# Substitutions in a minibinder against Clostridium ribosomal protein L7/L12

The binder covers a largely helical surface of the Clostridium 50S ribosomal protein L7/L12, formed by segments near the two ends of the target sequence. Leucine, phenylalanine, alanine and methionine side chains lie there among several lysines. All structures and binding effects described here are computed, and none has been tested experimentally.

Target sequence: MVQNKFLQFLSLTKKAGHLIEGYNKCEEAVIKKTVYAVIISCDASENSKNKFKVKCEKNNIPFIEGYNEKELGSVLGREFIKILAVKNEGMANKLLKLWNDSQEH

Starting binder, 69 residues: NNPKNMPRKELKKELKELKKAQEKLLQAFLKADAENEGKEGLMAPVFKPTDKGFGILHDRIEAIKEVLQ

The two are predicted to dock like this:
């Protein structure tokens, strides 16, 4: 079975206890600068994505806009997930690299 | 041991130790991944035992947190 390296490492990030789930918790963490990356599903509303994108830029936190809610949910044991944030710098850097590698153009 | 049958003091002590083990496992994994220069990443031979270890720790932590809730 071909596995998506980004999603597989995201599952590991949750198991390691460094993943925050949900809009309000992630927003608070971005403002407090206690996270090192944000992941938002591609099928979240454009208004939500833009608001979060602005907050991440303001706080110098990288964001990833990718995968739909169901894809994110399934690897994390949820039906769907819209927004996630990563509390560990090393894991966040790995996720960013895996994302960038998957977007090679 | 089923967390429902344990005193709260023992659950809190175990939770602290489990979180310590979780962080220790993470540091070991990040070191091993860096030594491989990210080439094989999640396909590396160390991934499956590490992923299993994280799963065991995570499941126990969540079970304890549910009882202490």
């Amino acid at each position: 079975m071909v596995q998506n390296k980004f999603l597989q490492f995201l599952s590991l990030t949750k198991k390691a206890g460094h993943l925050i789930e949900g809009y309000n918790k992630c927003e608070e963490a971005v403002i407090k600068k206690t996270v090192y990356a944000v992941i938002i599903s591609c099928d979240a509303s454009e208004n939500s994505k833009n608001k979060f994108k602005v907050k991440c830029e303001k706080n110098n936190i990288p964001f990833i806009e990718g995968y739909n809610e169901k894809e994110l949910g399934s690897v994390l044991g949820r039906e769907f997930i819209k927004i996630l944030a990563v509390k560990n710098e090393g894991m966040a850097n790995k996720l960013l690299k895996l994302w960038n590698d998957s977007q090679e153009h | 041991n089923n967390p429902k049958n344990m005193p709260r003091k023992e659950l809190k002590k175990e939770l602290k130790e489990l979180k310590k083990a979780q962080e220790k496992l993470l540091q070991a994994f990040l070191k091993a991944d860096a030594e491989n220069e990210g080439k094989e990443g999640l396909m590396a031979p160390v991934f499956k035992p590490t992923d299993k270890g994280f799963g065991i720790l995570h499941d126990r932590i969540e079970a304890i947190k549910e009882v202490l809730q």

The binder initially presents Q22, E23, L26, F29, L30 and D33 from its first helix, and F47, D51, F54 and H58 from its second. Residues belong to the binder unless marked as the target's. Each variant is made from, and compared with, the best design so far.

## 1. F to N at position 54

This variant should bind about as well as the starting design, which is kept. Like F54, N54 lies against target L12, K15 and A16, while L26 gains contact with target A16 and T50 with target L12. The aromatic ring appears dispensable.

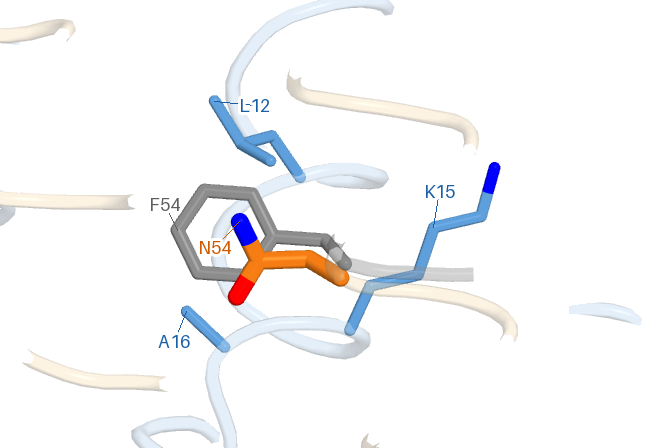
F to N at position 54, with the old side chain gray, the new one orange, and target L12, K15 and A16 blue. The close-ups each come from a single predicted structure, whose polar contacts are dashed; the discussion ignores those that don't recur across predictions.

## 2. E to L at position 23, E to G at 40, F to R at 54

Together, these substitutions are predicted to impair binding severely. The variant cannot be placed reliably on the target. Leucine cannot keep the hydrogen bond from E23 to target H18, and R54 may be repelled by target K15, but neither effect is isolated.

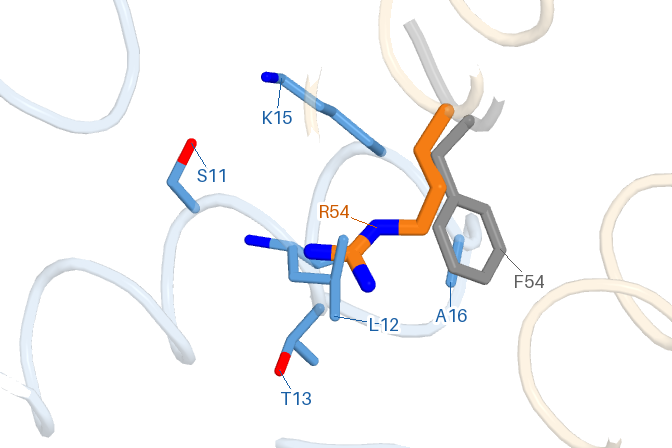
F to R at position 54, overlaid on the earlier design's pose near target L12, K15 and A16.

## 3. Q to I at position 22, L to N at 26, L to S at 42

With these changes, the modeled complex is weaker. Its geometry is uncertain. Isoleucine cannot reproduce the hydrogen bonds from Q22 to the backbone of target K15 and A16, and asparagine is a more polar partner for target M91 than L26. L42 has no lasting contact to lose.

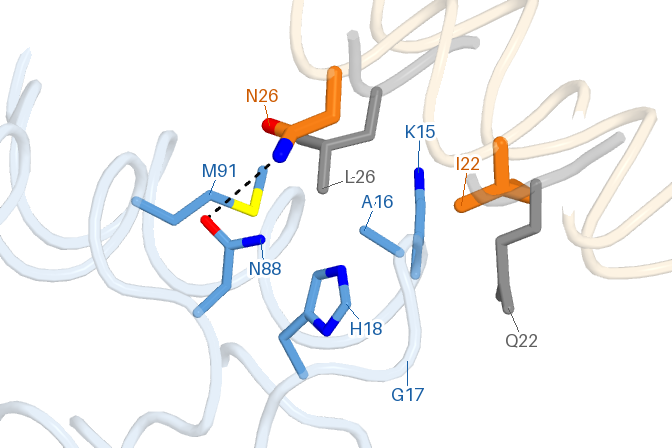
Q to I at position 22 and L to N at 26, near target K15, A16 and M91.

## 4. E to D at position 23, L to I at 30, E to P at 40

Predicted affinity worsens. No dependable arrangement emerges, so explanations are tentative. The shorter D23 may not reach target H18, I30 may fit less well against target G90, and proline may disturb the second helix.

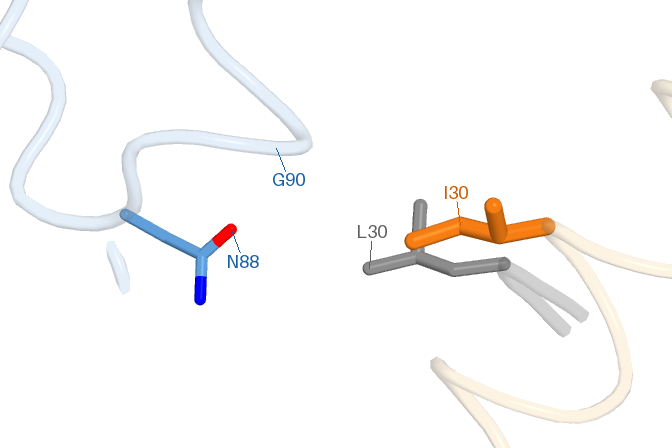
L to I at position 30, near target N88 and G90.

## 5. L to N at position 26, D to W at 51, F to Q at 54

Computed affinity falls far below that of the best design so far. The new contacts are unresolved, but tryptophan cannot form the salt bridge that D51 makes with target K15. Two hydrophobic interface residues also become polar, which may add to the loss.

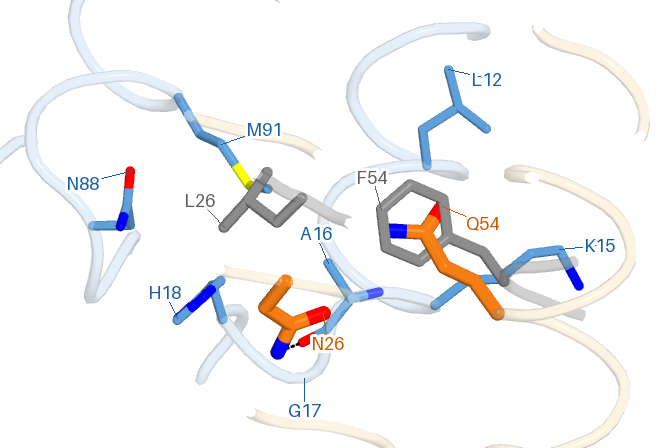
L to N at position 26 and F to Q at 54, near target L12, K15, A16 and M91.

## 6. F to G at position 54

This substitution is expected to destabilize the complex greatly. The binder's placement becomes uncertain. Glycine leaves no side chain to cover target L12, K15 and A16, and it tends to loosen helices. Either effect could explain why it fares so much worse than asparagine.

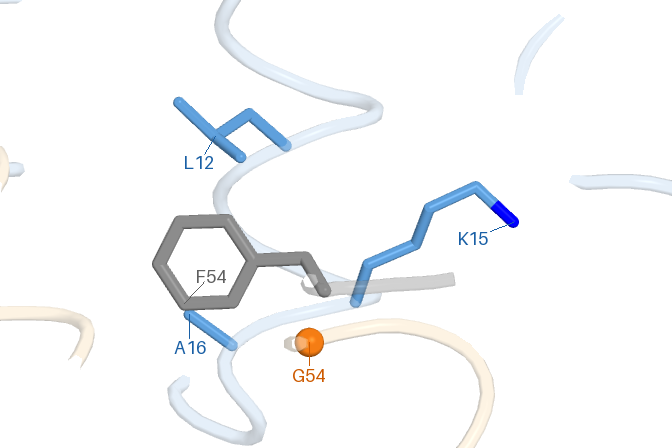
F to G at position 54, near target L12, K15 and A16.

## 7. Q to S at position 22, L to Y at 26, F to R at 29

This variant should bind far less tightly. It has no well-defined binding mode. A charge replaces the ring that rests on target F9 and L12, S22 may fall short of the target backbone, and Y26 may crowd target M91. These effects cannot be separated.

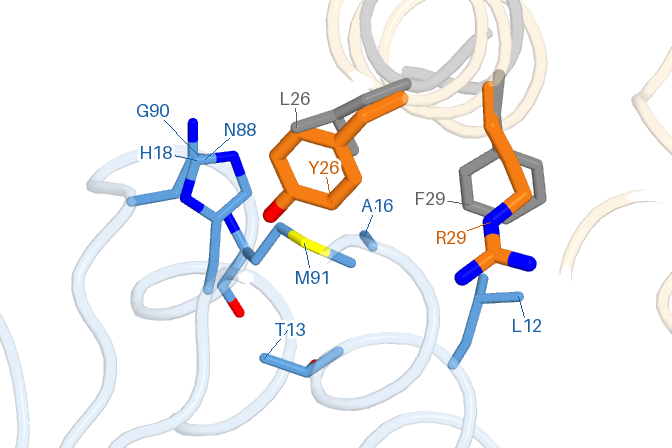
L to Y at position 26 and F to R at 29, overlaid on the earlier design's pose near target L12, A16 and M91.

## 8. K to R at position 39

This substitution has no appreciable effect on predicted binding and is not kept. Both side chains are positive, and neither engages the target steadily from this loop position.

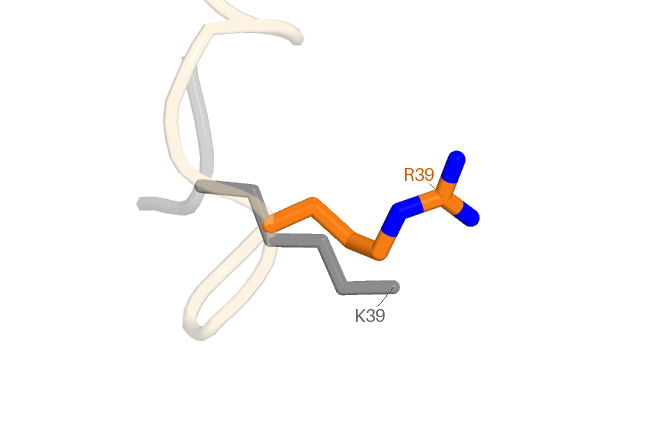
K to R at position 39, with no target residue close enough to show.

## 9. K to E at position 39, F to L at 47, H to Q at 58

With these substitutions, the computed complex is much weaker. Its structure is unreliable. Leucine may cover target Q8 and L12 less fully than F47, and glutamine may not match the packing of H58 against target K14 and K15.

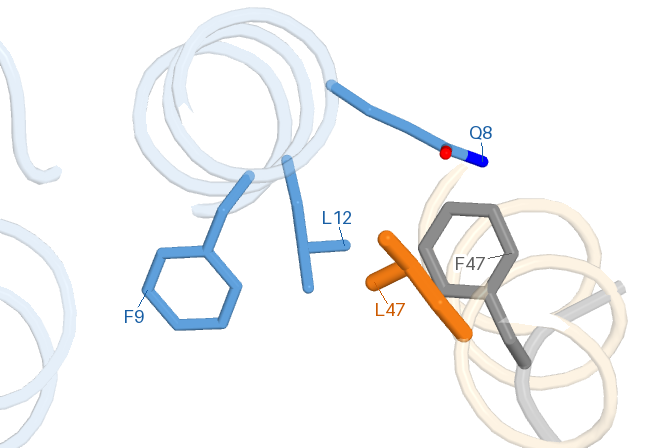
F to L at position 47, near target Q8, F9 and L12.

## 10. H to Q at position 58

Predicted affinity worsens with this substitution alone. Q58 keeps contact with target K15 but loses target K14. The hydrogen bonds from Q22 to the target K15 backbone and from E23 to target H18 also disappear, suggesting that histidine helps seat both helices.

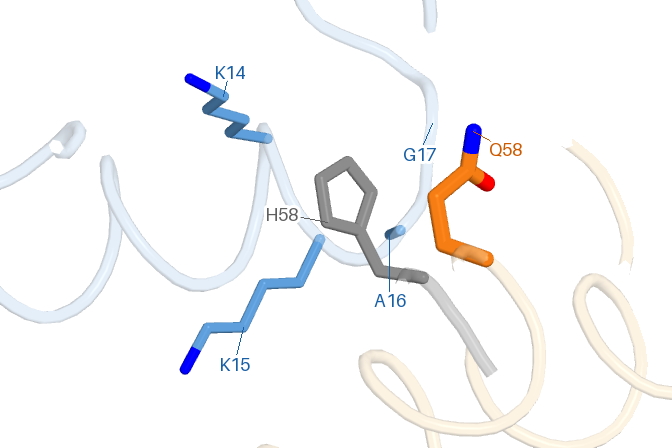
H to Q at position 58, near target K14 and K15.

## 11. Q to R at position 22

Computed affinity improves, and this variant becomes the best design so far. R22 still lies against target A16 and hydrogen bonds to its backbone, but the bond to target K15 is lost. Arginine is a good donor to backbone carbonyls, although the contacts alone do not explain the gain.

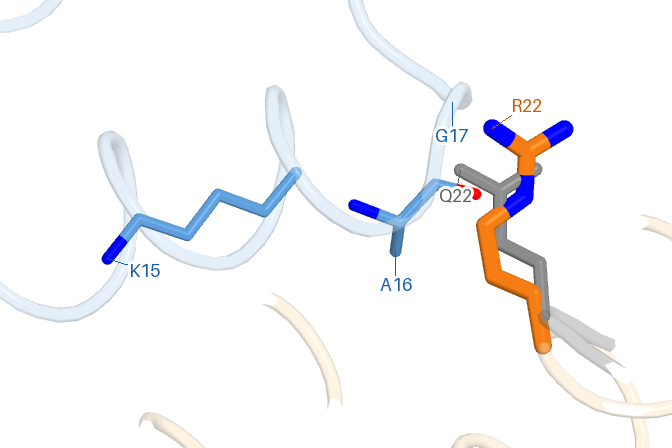
Q to R at position 22, near target K15, A16 and G17.

## 12. F to R at position 29, D to Y at 33, D to H at 51

These substitutions are predicted to destabilize the complex greatly. No trustworthy placement results. The aspartates that pair with target K94 and K15 are both removed, along with the ring against target F9 and L12. A more positive binder face probably suits this lysine-rich surface poorly.

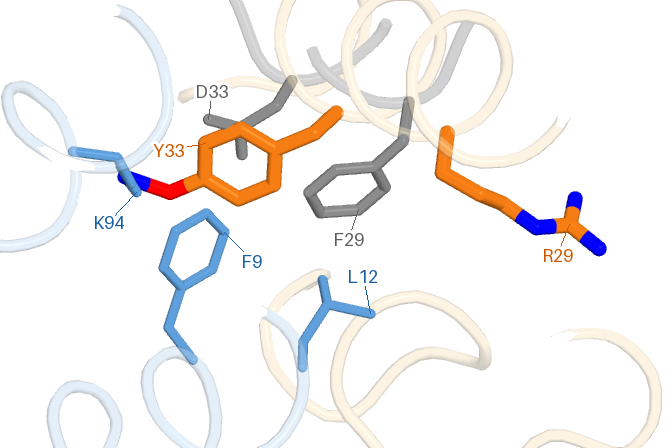
F to R at position 29 and D to Y at 33, near target F9, L12 and K94.

## 13. L to A at position 26

This variant should bind about as well as the best design so far and is not carried forward. A26 only grazes target M91, but L30 now packs against that methionine, which may compensate.

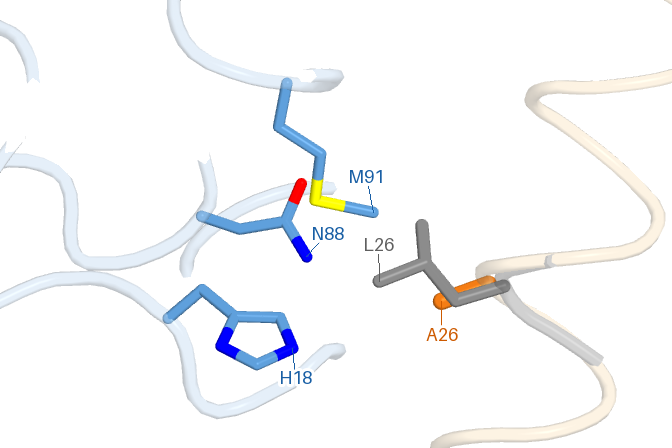
L to A at position 26, near target H18, N88 and M91.

## 14. H to D at position 58

Aspartate here severely impairs predicted binding. H58 rests against target K15, whereas the contacts of D58 cannot be assigned. Since glutamine also fares poorly, histidine's ring may matter more here than a charge opposite to the lysine's.

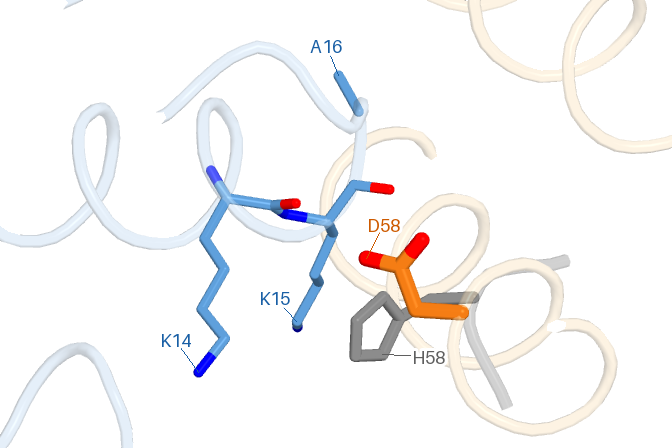
H to D at position 58, overlaid on the earlier design's pose near target K14, K15 and A16.

## 15. F to L at position 54

With leucine, the modeled complex is much tighter, and L54 joins R22 in the best design so far. L54 retains target L12 but loses target K15 and A16. L26 gains target A16, while packing of L30 on target G90 and of D33 on target K94 is lost. These contacts do not account for the improvement. Leucine may offer a better combination of moderate size, hydrophobicity and helix preference than phenylalanine, asparagine or glycine.

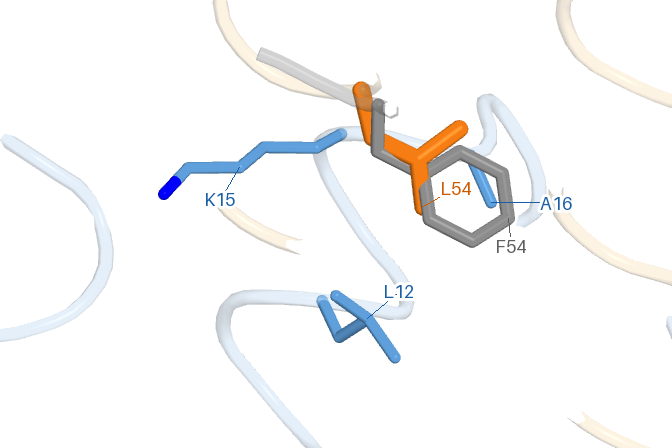
F to L at position 54, near target L12, K15 and A16.

## 16. A to P at position 21, L to A at 26, P to A at 49

Predicted affinity improves, and all three substitutions are kept. Positions 21 and 49 make no steady target contact before or after, and A26 only brushes target A16 and M91. L30 now packs against target G90 and M91, and D33 against target K94, while F29 and D51 lose target L12. Adding a proline to one helix and removing one from the other may reseat the binder, but no single substitution can be credited.

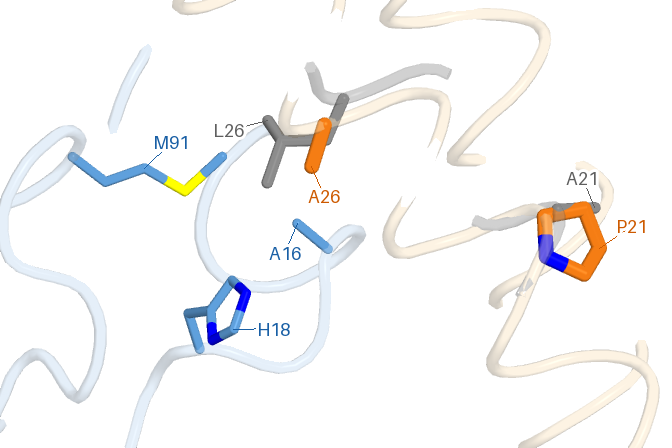
L to A at position 26 and A to P at 21, with target A16, H18 and M91.

## 17. F to W at position 29, L to T at 30, L to M at 54

This variant should bind far less tightly. W29 keeps target F9 and K94 and adds target L12, but T30 scarcely reaches target G90 and M91. M54 lacks the contact with target K15 that L54 makes in the best design so far. Losing L30 may be costly with position 26 already small, though this is not tested alone.

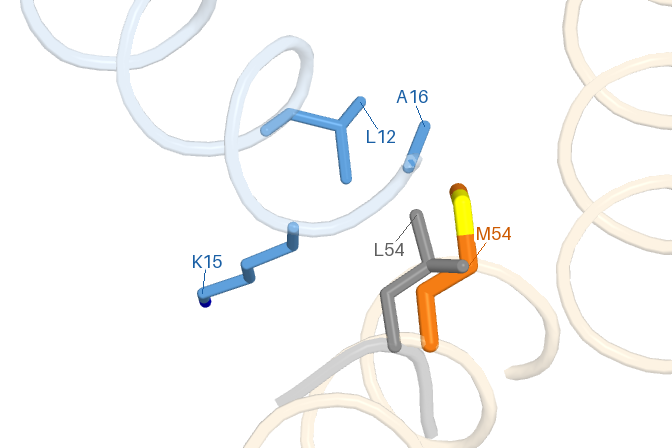
L to M at position 54, near target L12, K15 and A16.

## 18. F to R at position 29

Introduced alone, this substitution sharply impairs computed binding. R29 meets target L12 instead of target F9 and K94, and F47 loses its packing against target Q8, F9 and L12. The two binder phenylalanines appear to work as a hydrophobic unit that a charge disrupts, consistent with both earlier variants containing R29.

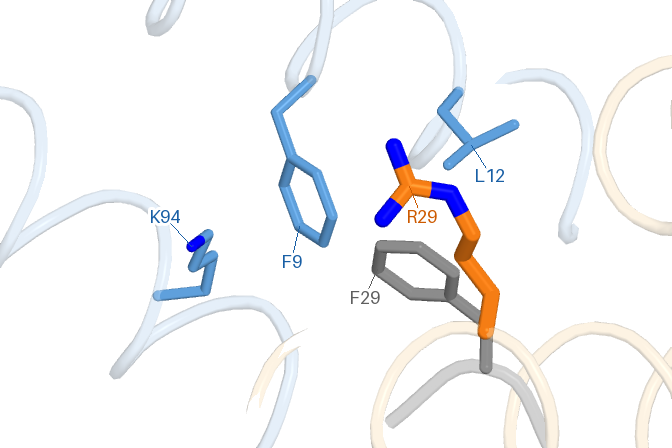
F to R at position 29, near target F9, L12 and K94.

## 19. A to F at position 32

This substitution leaves the predicted stability of the complex essentially unchanged and is not kept. Neither side chain contacts the target consistently from this first-helix position, and D33 loses its packing against target K94 at no evident cost.

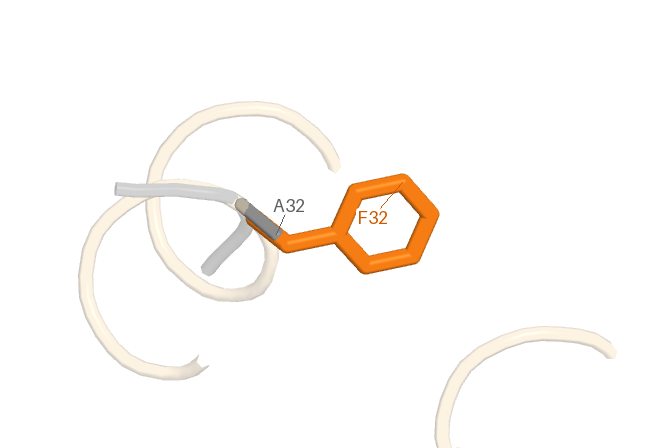
A to F at position 32, with no target residue close enough to show.

## The final design and what the target favors

The best design overall is variant 16, which carries P21, R22, A26, A49 and L54 and is predicted to bind far more tightly than the start.

Final sequence: NNPKNMPRKELKKELKELKKPREKLAQAFLKADAENEGKEGLMAPVFKATDKGLGILHDRIEAIKEVLQ

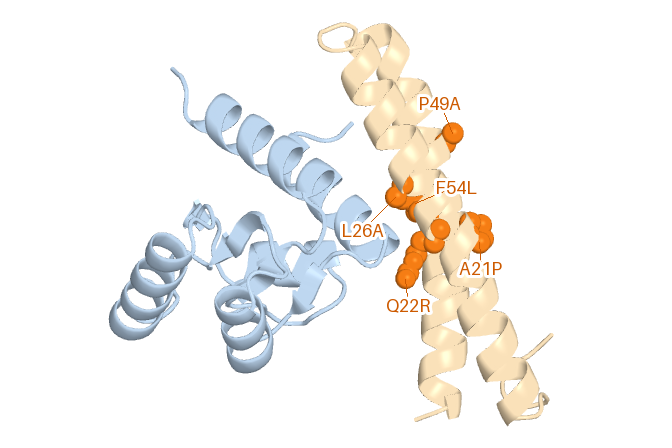
The final complex, with the target pale blue, the binder pale orange, and side chains that differ from the start as orange spheres.

The predictions favor a hydrophobic center, with F29 against target F9 and K94, F47 over target Q8, F9 and L12, and L30 against target G90 and M91. Leucine is the best residue tried at position 54, where it covers target L12, K15 and A16. T50 also touches target L12, and histidine is preferred at 58, alongside target K14 and K15.

Around this center, the favored design hydrogen bonds through R22 to the target A16 backbone and through E23 to target H18. Its acidic D33, E40 and D51 pair with target K94, K5 and K15, respectively. Support is firmest for positions 22, 29, 54 and 58, since the acids, L30 and F47 change only in combinations. Position 26 tolerates alanine, and the changes tried at 32 and 39 offer no predicted gain.

The predictions argue against arginine at 29, glycine at 54, and glutamine or aspartate at 58. Less directly, they disfavor removing the acids that face target lysines or making several hydrophobic contact residues polar at once.